A glutamate on a helix of the target, 50S ribosomal protein L30e from Candidatus Woesearchaeota, lay where loops of an antibody Fv converged. Its carboxylate could pair with a positive charge or accept hydrogen bonds, while its short hydrocarbon stem offered a surface for packing. Every structure and outcome described here was predicted, and none was measured.

Target: MAKKKTIPFLQELKKLLETKKLVLGSERTIKLLKKNMLKKVILTINCDLKTLARIEKYAELSKVELQKTNYTNERLGTLCKKPFSISVIGVLE

Starting design: VH: EVQLQQSGAELVKPGASVKLSCKASGYTYPFSYIHWVKQRPGQGLEWIGLINANNGNTYYNEKFKTRATLTVDKSSSTAYMQLSSLTSEDSAVYYCARRLAGGVFEYMYVWGTGTTVTVSS VL: QIVLTQSPALMAASPGEKVTITCSVSSSVIQRSLHWYQQKSETSPKPWIYGASLLASGVPIRFSGSGSGTSYSLTISSLEAEDAATYYCQQSNSYPYTFGGGTKLEIK

The predicted pose of the binder on its target:
């Protein structure tokens, strides 16, 4: 049995887009994760494995929540209304 | 570095219960998951279950669900596995293991030293 | 539950040879949920390869992992004596977590 979700991801993402607290892309997210400036990190199902390993390592050290999704990087880019694929999203404190 | 220290060898009679311990030392992350794995002599690895050290929630392999009980004492950073109604089939080395709290890859990146349980027939 | 079948169960190879060990998975799993462990006699298993292809800390670069879906492999490009061990694959795609039966690798 998978863990329970309290709010559907699409509703949460929509709210976050309105707040402008989103950091888009893996390198920018990792940079802020190292600075302990993130509340959580959102991951696509097809994020590059080496990128996932780096994020998991820094999130462990920073005690930052990782939220796995079933969305591809192409789908997530579309949901964020960007012309590019997005594999990783950081959520600012 | 996280270390997992397991309790010493157990020699028990059929029908008895055993309670094995697994103490985490060094870096301790409150959202850790502790897994338990069985290995019979000369044989492969079998997953027993896991416990979320933060909230106490457990998931069991159905094969062990009626006889195994996983608990944690957060104040001592110690996980426990109690196994009841022991038979000779339970003679094995029992490992505890930890995954990263983030749960992206969910592999057992740190293993305990193992506890040998011998059930005398 | 997901069954992992390793092949071969036992093999021997000479130093310098290329060795490939396979793990066949009864239902497709994502790469990040397929892992390998090395276990030497009378010691605890060690993480070896995780997420199908990522080397765990301290693992020599002669080791590699590959695969997707239902077919995965661990390869040693040039076998060394210290590589003699049993190798297990494991999936974390769904509960219960399951292991392959192991591949015991011996040095000729």
């Amino acid at each position: 049995m998978a863990k329970k979700k309290t709010i559907p991801f699409l509703q949460e993402l929509k709210k976050l887009l309105e707040t402008k607290k989103l950091v888009l892309g893996s390198e920018r997210t990792i940079k802020l994760l190292k600075k302990n400036m993130l509340k959580k990190v959102i991951l696509t199902i097809n994020c590059d494995l080496k990128t996932l390993a780096r994020i998991e390592k820094y999130a462990e050290l920073s005690k930052v929540e990782l939220q796995k999704t079933n969305y591809t990087n192409e789908r997530l880019g579309t949901l964020c209304k960007k012309p590019f694929s997005i594999s990783v999203i950081g959520v600012l404190e | 570095e996280v270390q997992l220290q397991q309790s010493g060898a157990e020699l028990v009679k059929p029908g008895a219960s055993v309670k094995l311990s697994c103490k985490a030392s060094g870096y301790t992350y409150p959202f850790s998951y502790i897994h338990w794995v069985k290995q019979r002599p000369g044989q492969g690895l079998e997953w027993i279950g896991l416990i979320n050290a933060n909230n106490g929630n457990t998931y069991y392999n159905e094969k062990f669900k009626t006889r195994a009980t996983l608990t944690v004492d957060k104040s001592s950073s110690t996980a426990y596995m109690q196994l009841s109604s022991l038979t000779s089939e339970d003679s094995a080395v029992y490992y505890c293991a930890r995954r990263l709290a983030g749960g992206v890859f969910e592999y057992m990146y740190v293993w305990g030293t193992g506890t040998t349980v011998t059930v005398s027939s | 539950q997901i069954v992992l079948t390793q092949s071969p169960a036992l093999m021997a190879a000479s130093p310098g040879e290329k060795v490939t060990i396979t793990c066949s998975v009864s239902s497709s799993v994502i790469q990040r949920s397929l892992h390998w462990y090395q276990q030497k006699s009378e010691t605890s298993p060690k993480p070896w390869i995780y997420g199908a292809s990522l080397l765990a800390s301290g693992v020599p670069i002669r080791f590699s992992g590959s695969g997707s879906g239902t077919s995965y492999s661990l390869t040693i490009s040039s076998l060394e004596a210290e590589d003699a061990a049993t190798y297990y694959c494991q999936q974390s795609n769904s509960y219960p977590y399951t292991f392959g039966g192991g591949t015991k690798l011996e040095i000729k």

Binder residues carry the label VH or VL, and unlabelled residues belong to the target. Numbering runs sequentially along each chain and follows no antibody scheme.

The glutamate was E60. In the starting design it formed a salt bridge with VH R98, accepted a hydrogen bond from the backbone of VH A101, and lay against VH Y29 and VH L100. Further along CDR-H3, VH G103 and VH V104 made backbone hydrogen bonds to E56, VH F105 covered L49, L52 and A53, and VH E106 paired with K68 on a strand. VL Y50 and VL L54 also rested on the helix.

Trial 1 made the changes VL Q31W/R32W, and binding was expected to fall sharply relative to the start. Both CDR-L1 residues had brushed L49, and VL R32 also reached toward the loop at T44 and I45. The variant could not be placed reliably on the target, so its contacts were unknown. The bulky indole rings may have crowded this edge of the site.

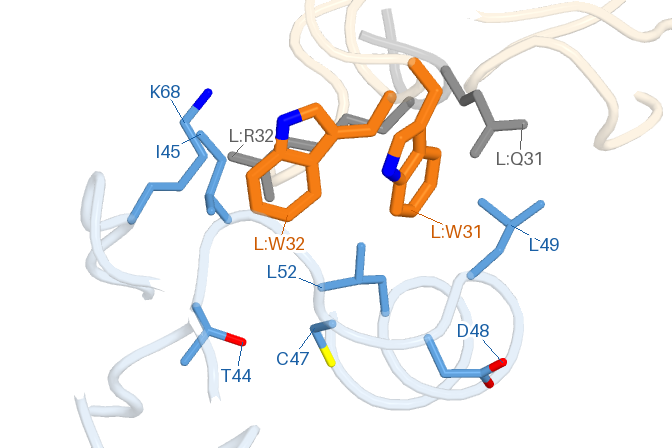
VL Q31W/R32W is shown near T44, I45, L49 and K68, with old side chains gray, new ones orange and target residues blue. The close-ups each come from a single predicted structure, whose polar contacts are dashed; only those that persist from model to model count as bonds in the text.

For trial 2, modelling suggested that VH L100G/G103P with VL Y95R greatly hindered recognition. VH L100 had lain against E56 and E60, the VH G103 backbone had bonded to E56 and K68, and VL Y95 in CDR-L3 had only grazed M1. No dependable complex emerged. Glycine removes a packing surface, and proline restricts the backbone and lacks an amide hydrogen, so either could have unsettled CDR-H3.

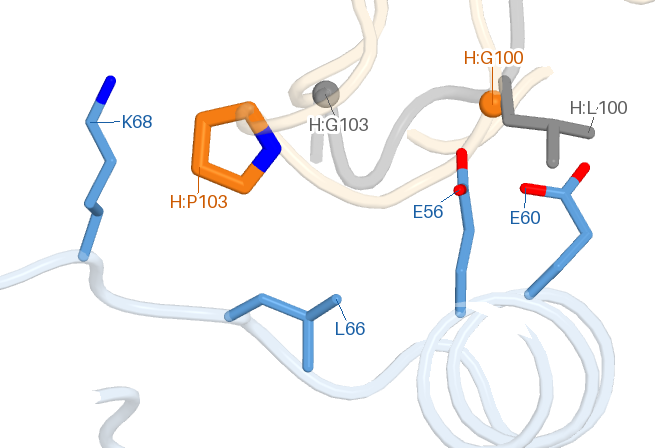
VH L100G/G103P is shown with E56, E60, L66 and K68.

In trial 3, the predicted outcome of VH Y59D/F105Y with VL G51M was a large loss of binding. VH F105 had occupied a nonpolar patch, whereas VH Y59 in CDR-H2 and VL G51 in CDR-L2 had merely skimmed M1 and L49, respectively. An added hydroxyl or a long methionine might fit poorly near L49, but the new arrangement was too uncertain to tell.

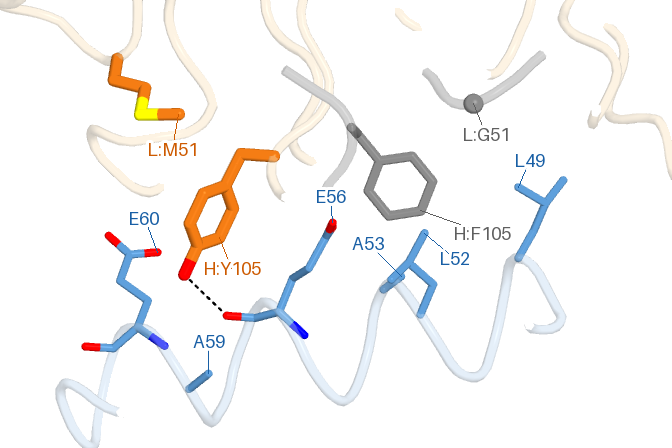
VH F105Y and VL G51M are shown beside L49, L52, A53 and E56.

Trial 4 combined VH Y27F/L100N with VL R32K, and binding was expected to drop far below that of the start. VH Y27 in CDR-H1 had made no lasting contact, and the variant had no trustworthy placement. Possible causes included the loss of leucine packing on E56 and E60, and the shorter reach of lysine toward T44 and I45.

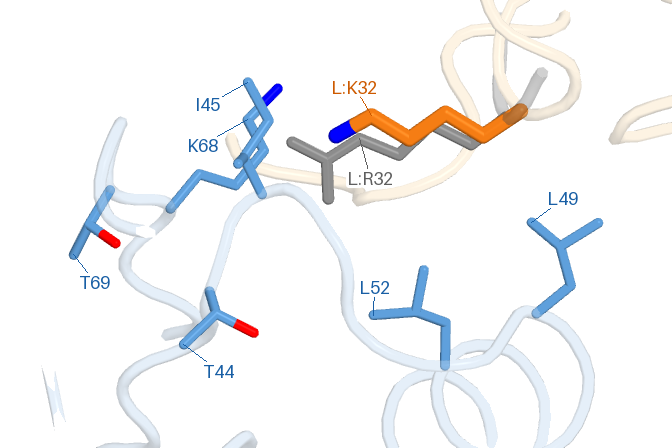
VL R32K is shown among T44, I45, L49, L52, K68 and T69.

In trial 5, the model indicated that VH G102L/E106D with VL G51Q severely impaired recognition. Both glycines had touched the target lightly, so larger side chains may have lacked room in these orientations. Aspartate keeps the charge of glutamate but is a carbon shorter, which could have strained the salt bridge to K68. No reliable structure was available to separate these possibilities.

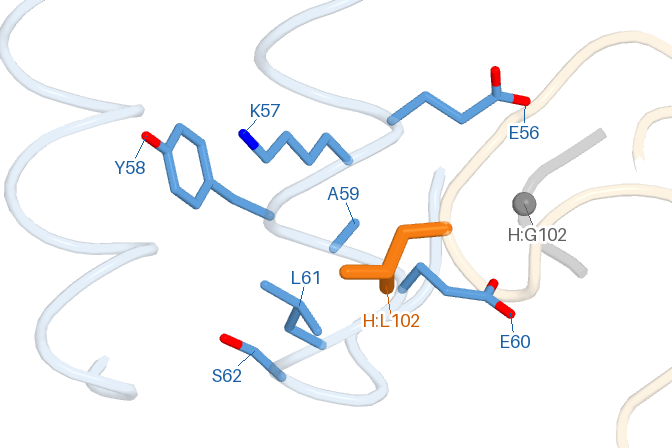
VH G102L is overlaid on the earlier design's pose, near E56, A59 and E60.

Trial 6 introduced VH Y59Q with VL I30L, and the computed outcome was a gain in binding. VH position 59 gave up its faint contact with M1. In CDR-L1, where the isoleucine had made no persistent contact, VL L30 settled against I45. Leucine branches further from the backbone, which may have helped it reach this nonpolar side chain, although neither change was tested alone. Both were carried forward.

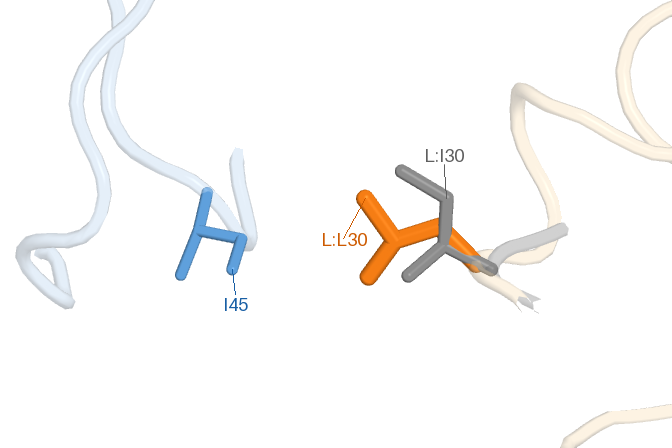
VL I30L is shown next to I45.

With VH G102N/Y109Q in trial 7, binding was expected to increase over the best design so far. VH G102 had by then formed a backbone hydrogen bond to E60, and the asparagine bonded instead to the backbone of V64 and L66. An amide can both donate and accept hydrogen bonds, which plausibly suited the edge of a strand. VH position 109 had no stable contact before or after.

Nearby, VH F105 gained packing on L49, while the backbone bonds from VH A101 to E60 and from VH G103 to K68 were lost, as was the packing of VH V104 on E56. The pair of changes was kept.

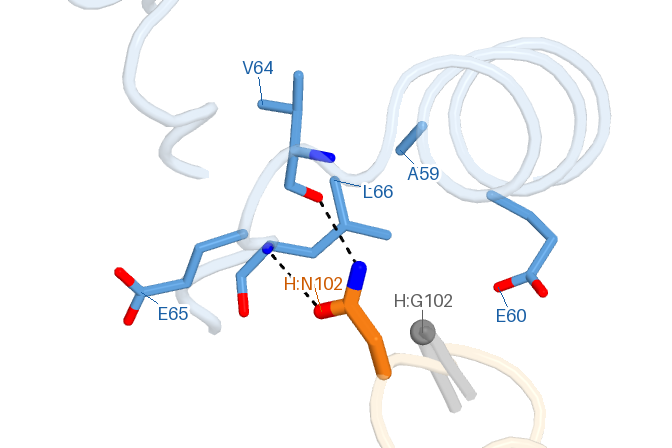
VH G102N is shown with E60, V64, E65 and L66.

For trial 8, modelling suggested that VH Y29W/L100K/N102F hindered recognition. The lysine kept the leucine's packing on E60 and added a salt bridge, but the tryptophan in CDR-H1 lost the tyrosine's contact with that residue. VH F102 lay against E60 and K63 in place of the hydrogen bonds to V64 and L66. These losses may have outweighed the new charge pair.

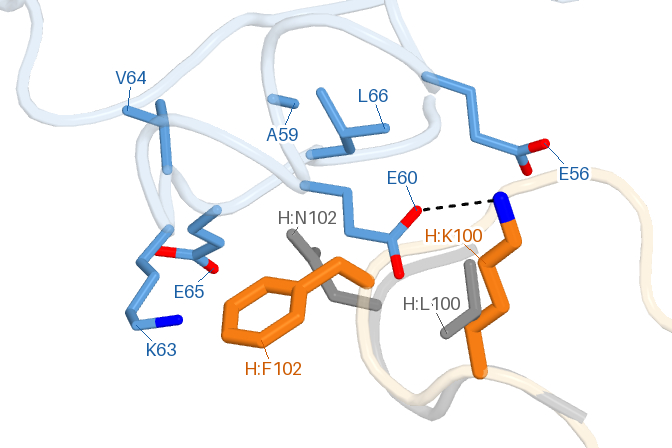
VH L100K/N102F is shown near E56, E60, K63, V64 and L66.

The predicted result of VH L100P/F105L in trial 9 was a large loss of binding. VH L100 had rested on E60, and VH F105 had covered L49, L52 and A53 while its backbone bonded to E56. The new contacts could not be established. Proline may have distorted the loop, or leucine may have covered the patch less fully than the ring.

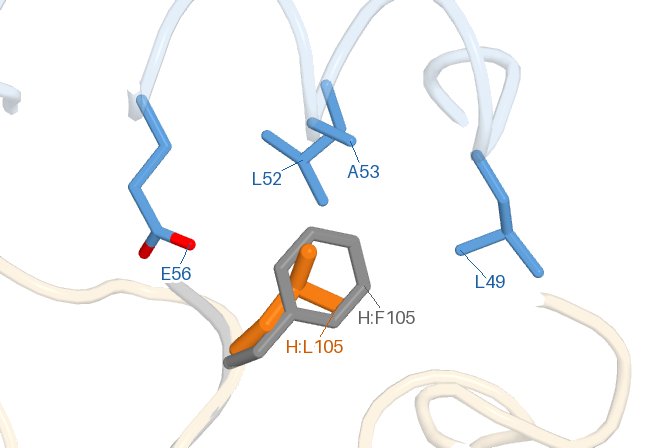
VH F105L is shown beside L49, L52, A53 and E56.

Trial 10 paired VH G103Y with VL Y50N, and binding was expected to decrease steeply. In the best design so far, VH G103 only grazed E56 and K68, and the framework residue VL Y50 only grazed A53. Such light contacts did not explain the loss, and the variant's placement was unresolved. Perhaps the loop needed the small size or flexibility of glycine.

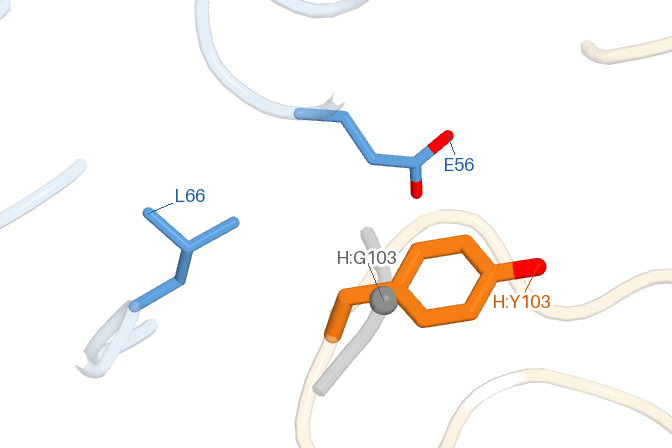
VH G103Y is overlaid on the earlier design's pose, with E56 and L66.

In trial 11, the model indicated that VH Y29G/V104R strongly hindered recognition. Glycine removed the ring that had rested on E60, and arginine put a long, charged side chain where valine had met L52. Arginine might also have disturbed the backbone bond to E56, though no credible complex was obtained to show this.

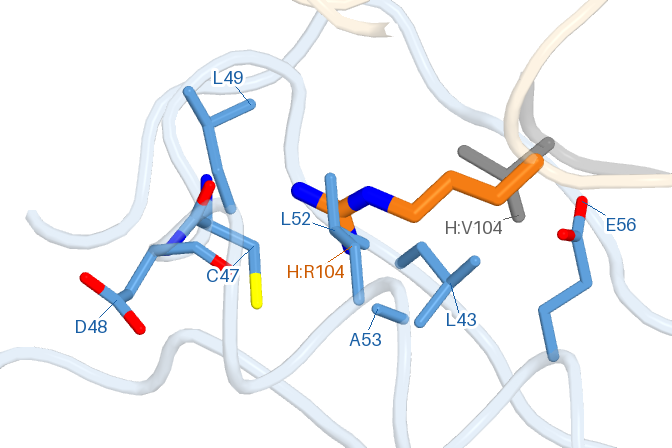
VH V104R is overlaid on the earlier design's pose, near L43, L49, L52 and E56.

Trial 12 made VH L100Y/N102P with VL G51L, and the computed outcome was a heavy loss of binding. Proline could not reproduce the asparagine's side-chain bonds to V64 and L66, and the other changes added bulk near E60 and L49. With no settled binding mode, any of them could have been responsible.

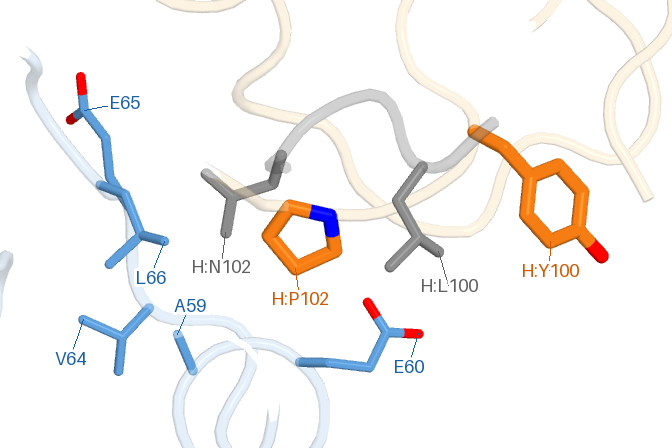
VH L100Y/N102P is shown with E60, V64, E65 and L66.

With VH L100H and VL L30P/G51S in trial 13, binding was expected to fall far below the best design so far. The replaced leucines had lain against E60 and I45, while VL G51 had skimmed L49. The variant's position was uncertain, but the loss of that packing or a proline kink in CDR-L1 offered plausible explanations.

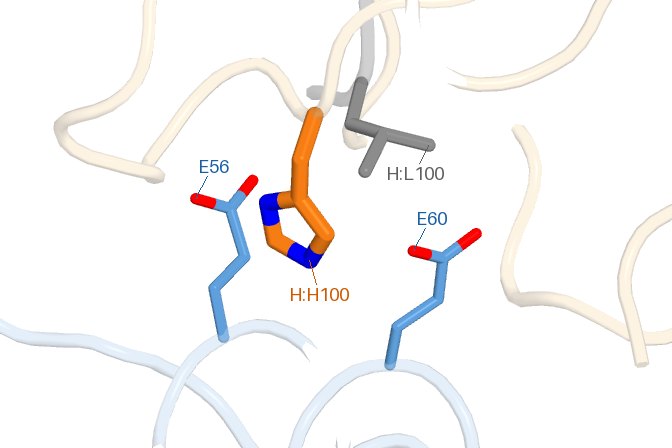
VH L100H is shown beside E56 and E60.

For trial 14, modelling suggested that VH A53P/L100R with VL A52T enhanced recognition. Where leucine had simply rested on E60, VH R100 lay along E56 and E60 and formed salt bridges with them. These glutamates sit about a helical turn apart, a gap that arginine's broad guanidinium group can span, whereas the lysine of trial 8 had paired only with E60. The CDR-H2 and CDR-L2 positions made no lasting contact before or after, so arginine was the likeliest contributor, though it was not isolated. All three changes were kept.

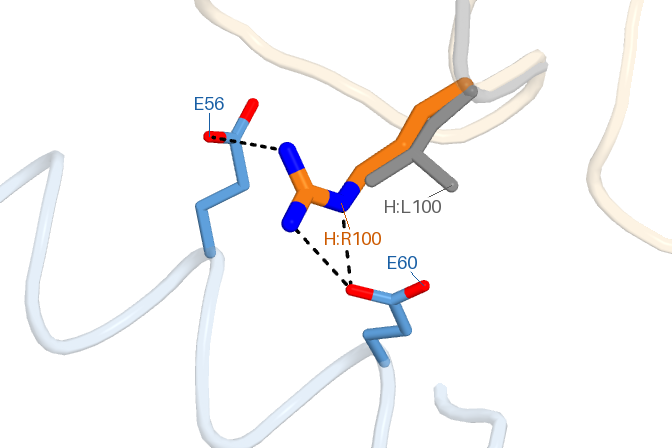
VH L100R is shown beside E56 and E60.

In trial 15, the predicted outcome of VH F31G/A101I with VL S53L was a gain in binding. The CDR-L2 serine had scarcely reached L49, but leucine packed against L49 and K50, whose long stem is also nonpolar. VH position 31 lost its contact with K63, and VH position 101 remained without a stable partner. The salt bridge from VH R98 to E60 and the packing of VH F105 on L49 also disappeared. The new leucine may have compensated, and the changes were carried forward together.

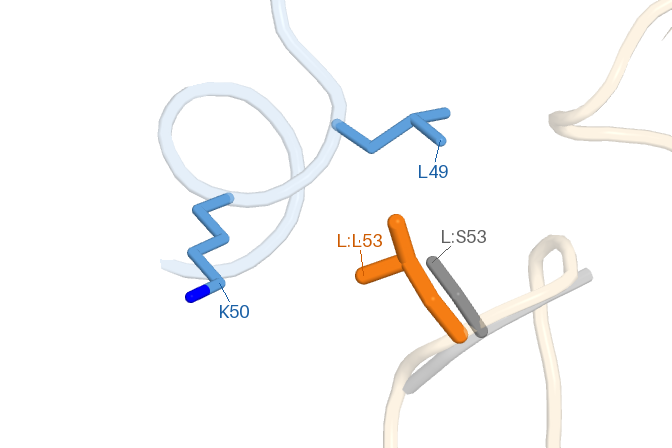
VL S53L is shown next to L49 and K50.

The design from trial 15 was the best overall, with a confidently modelled interface and far better predicted binding than the start. It carried VH F31G/A53P/Y59Q/L100R/A101I/G102N/Y109Q and VL I30L/A52T/S53L.

Final design: VH: EVQLQQSGAELVKPGASVKLSCKASGYTYPGSYIHWVKQRPGQGLEWIGLINPNNGNTQYNEKFKTRATLTVDKSSSTAYMQLSSLTSEDSAVYYCARRRINGVFEYMQVWGTGTTVTVSS VL: QIVLTQSPALMAASPGEKVTITCSVSSSVLQRSLHWYQQKSETSPKPWIYGTLLLASGVPIRFSGSGSGTSYSLTISSLEAEDAATYYCQQSNSYPYTFGGGTKLEIK

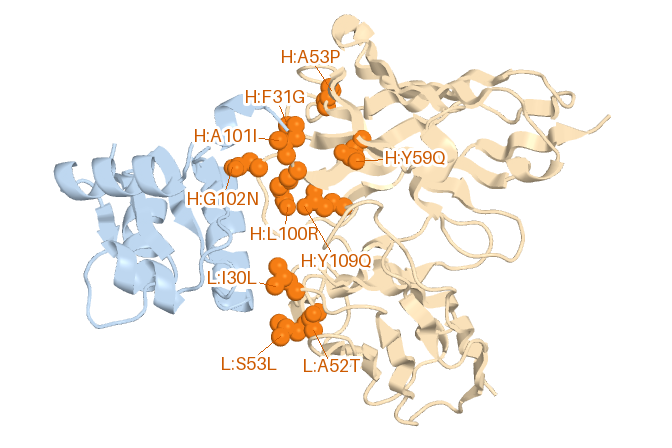
The whole final complex is shown with the target pale blue, the binder pale orange and the side chains that differ from the start as orange spheres.

Against this target, the predictions favored a CDR-H3 that matched each part of the surface. Arginine at VH 100 met E56 and E60, asparagine at VH 102 bonded to the backbone of V64 and L66, and glutamate at VH 106 paired with K68. Nonpolar VH V104 and VH F105 covered the patch at L52 and A53 while their backbones bonded to E56. Around this core, the predictions favored leucines at VL 30, 53 and 54 against I45, L49, K50 and A53, with VL Q31 resting on L49 and VL R32 bonding to the backbone of T44 and I45.

They disfavored variants with proline at VH 100, 102 or 103 or VL 30, large hydrophobic or aromatic groups at VH 102 or 103 or VL 31 and 32, and the replacements tried at VH 104 to 106 and VL G51. Because the changes always came in groups, these cautions apply most firmly to the combinations tested.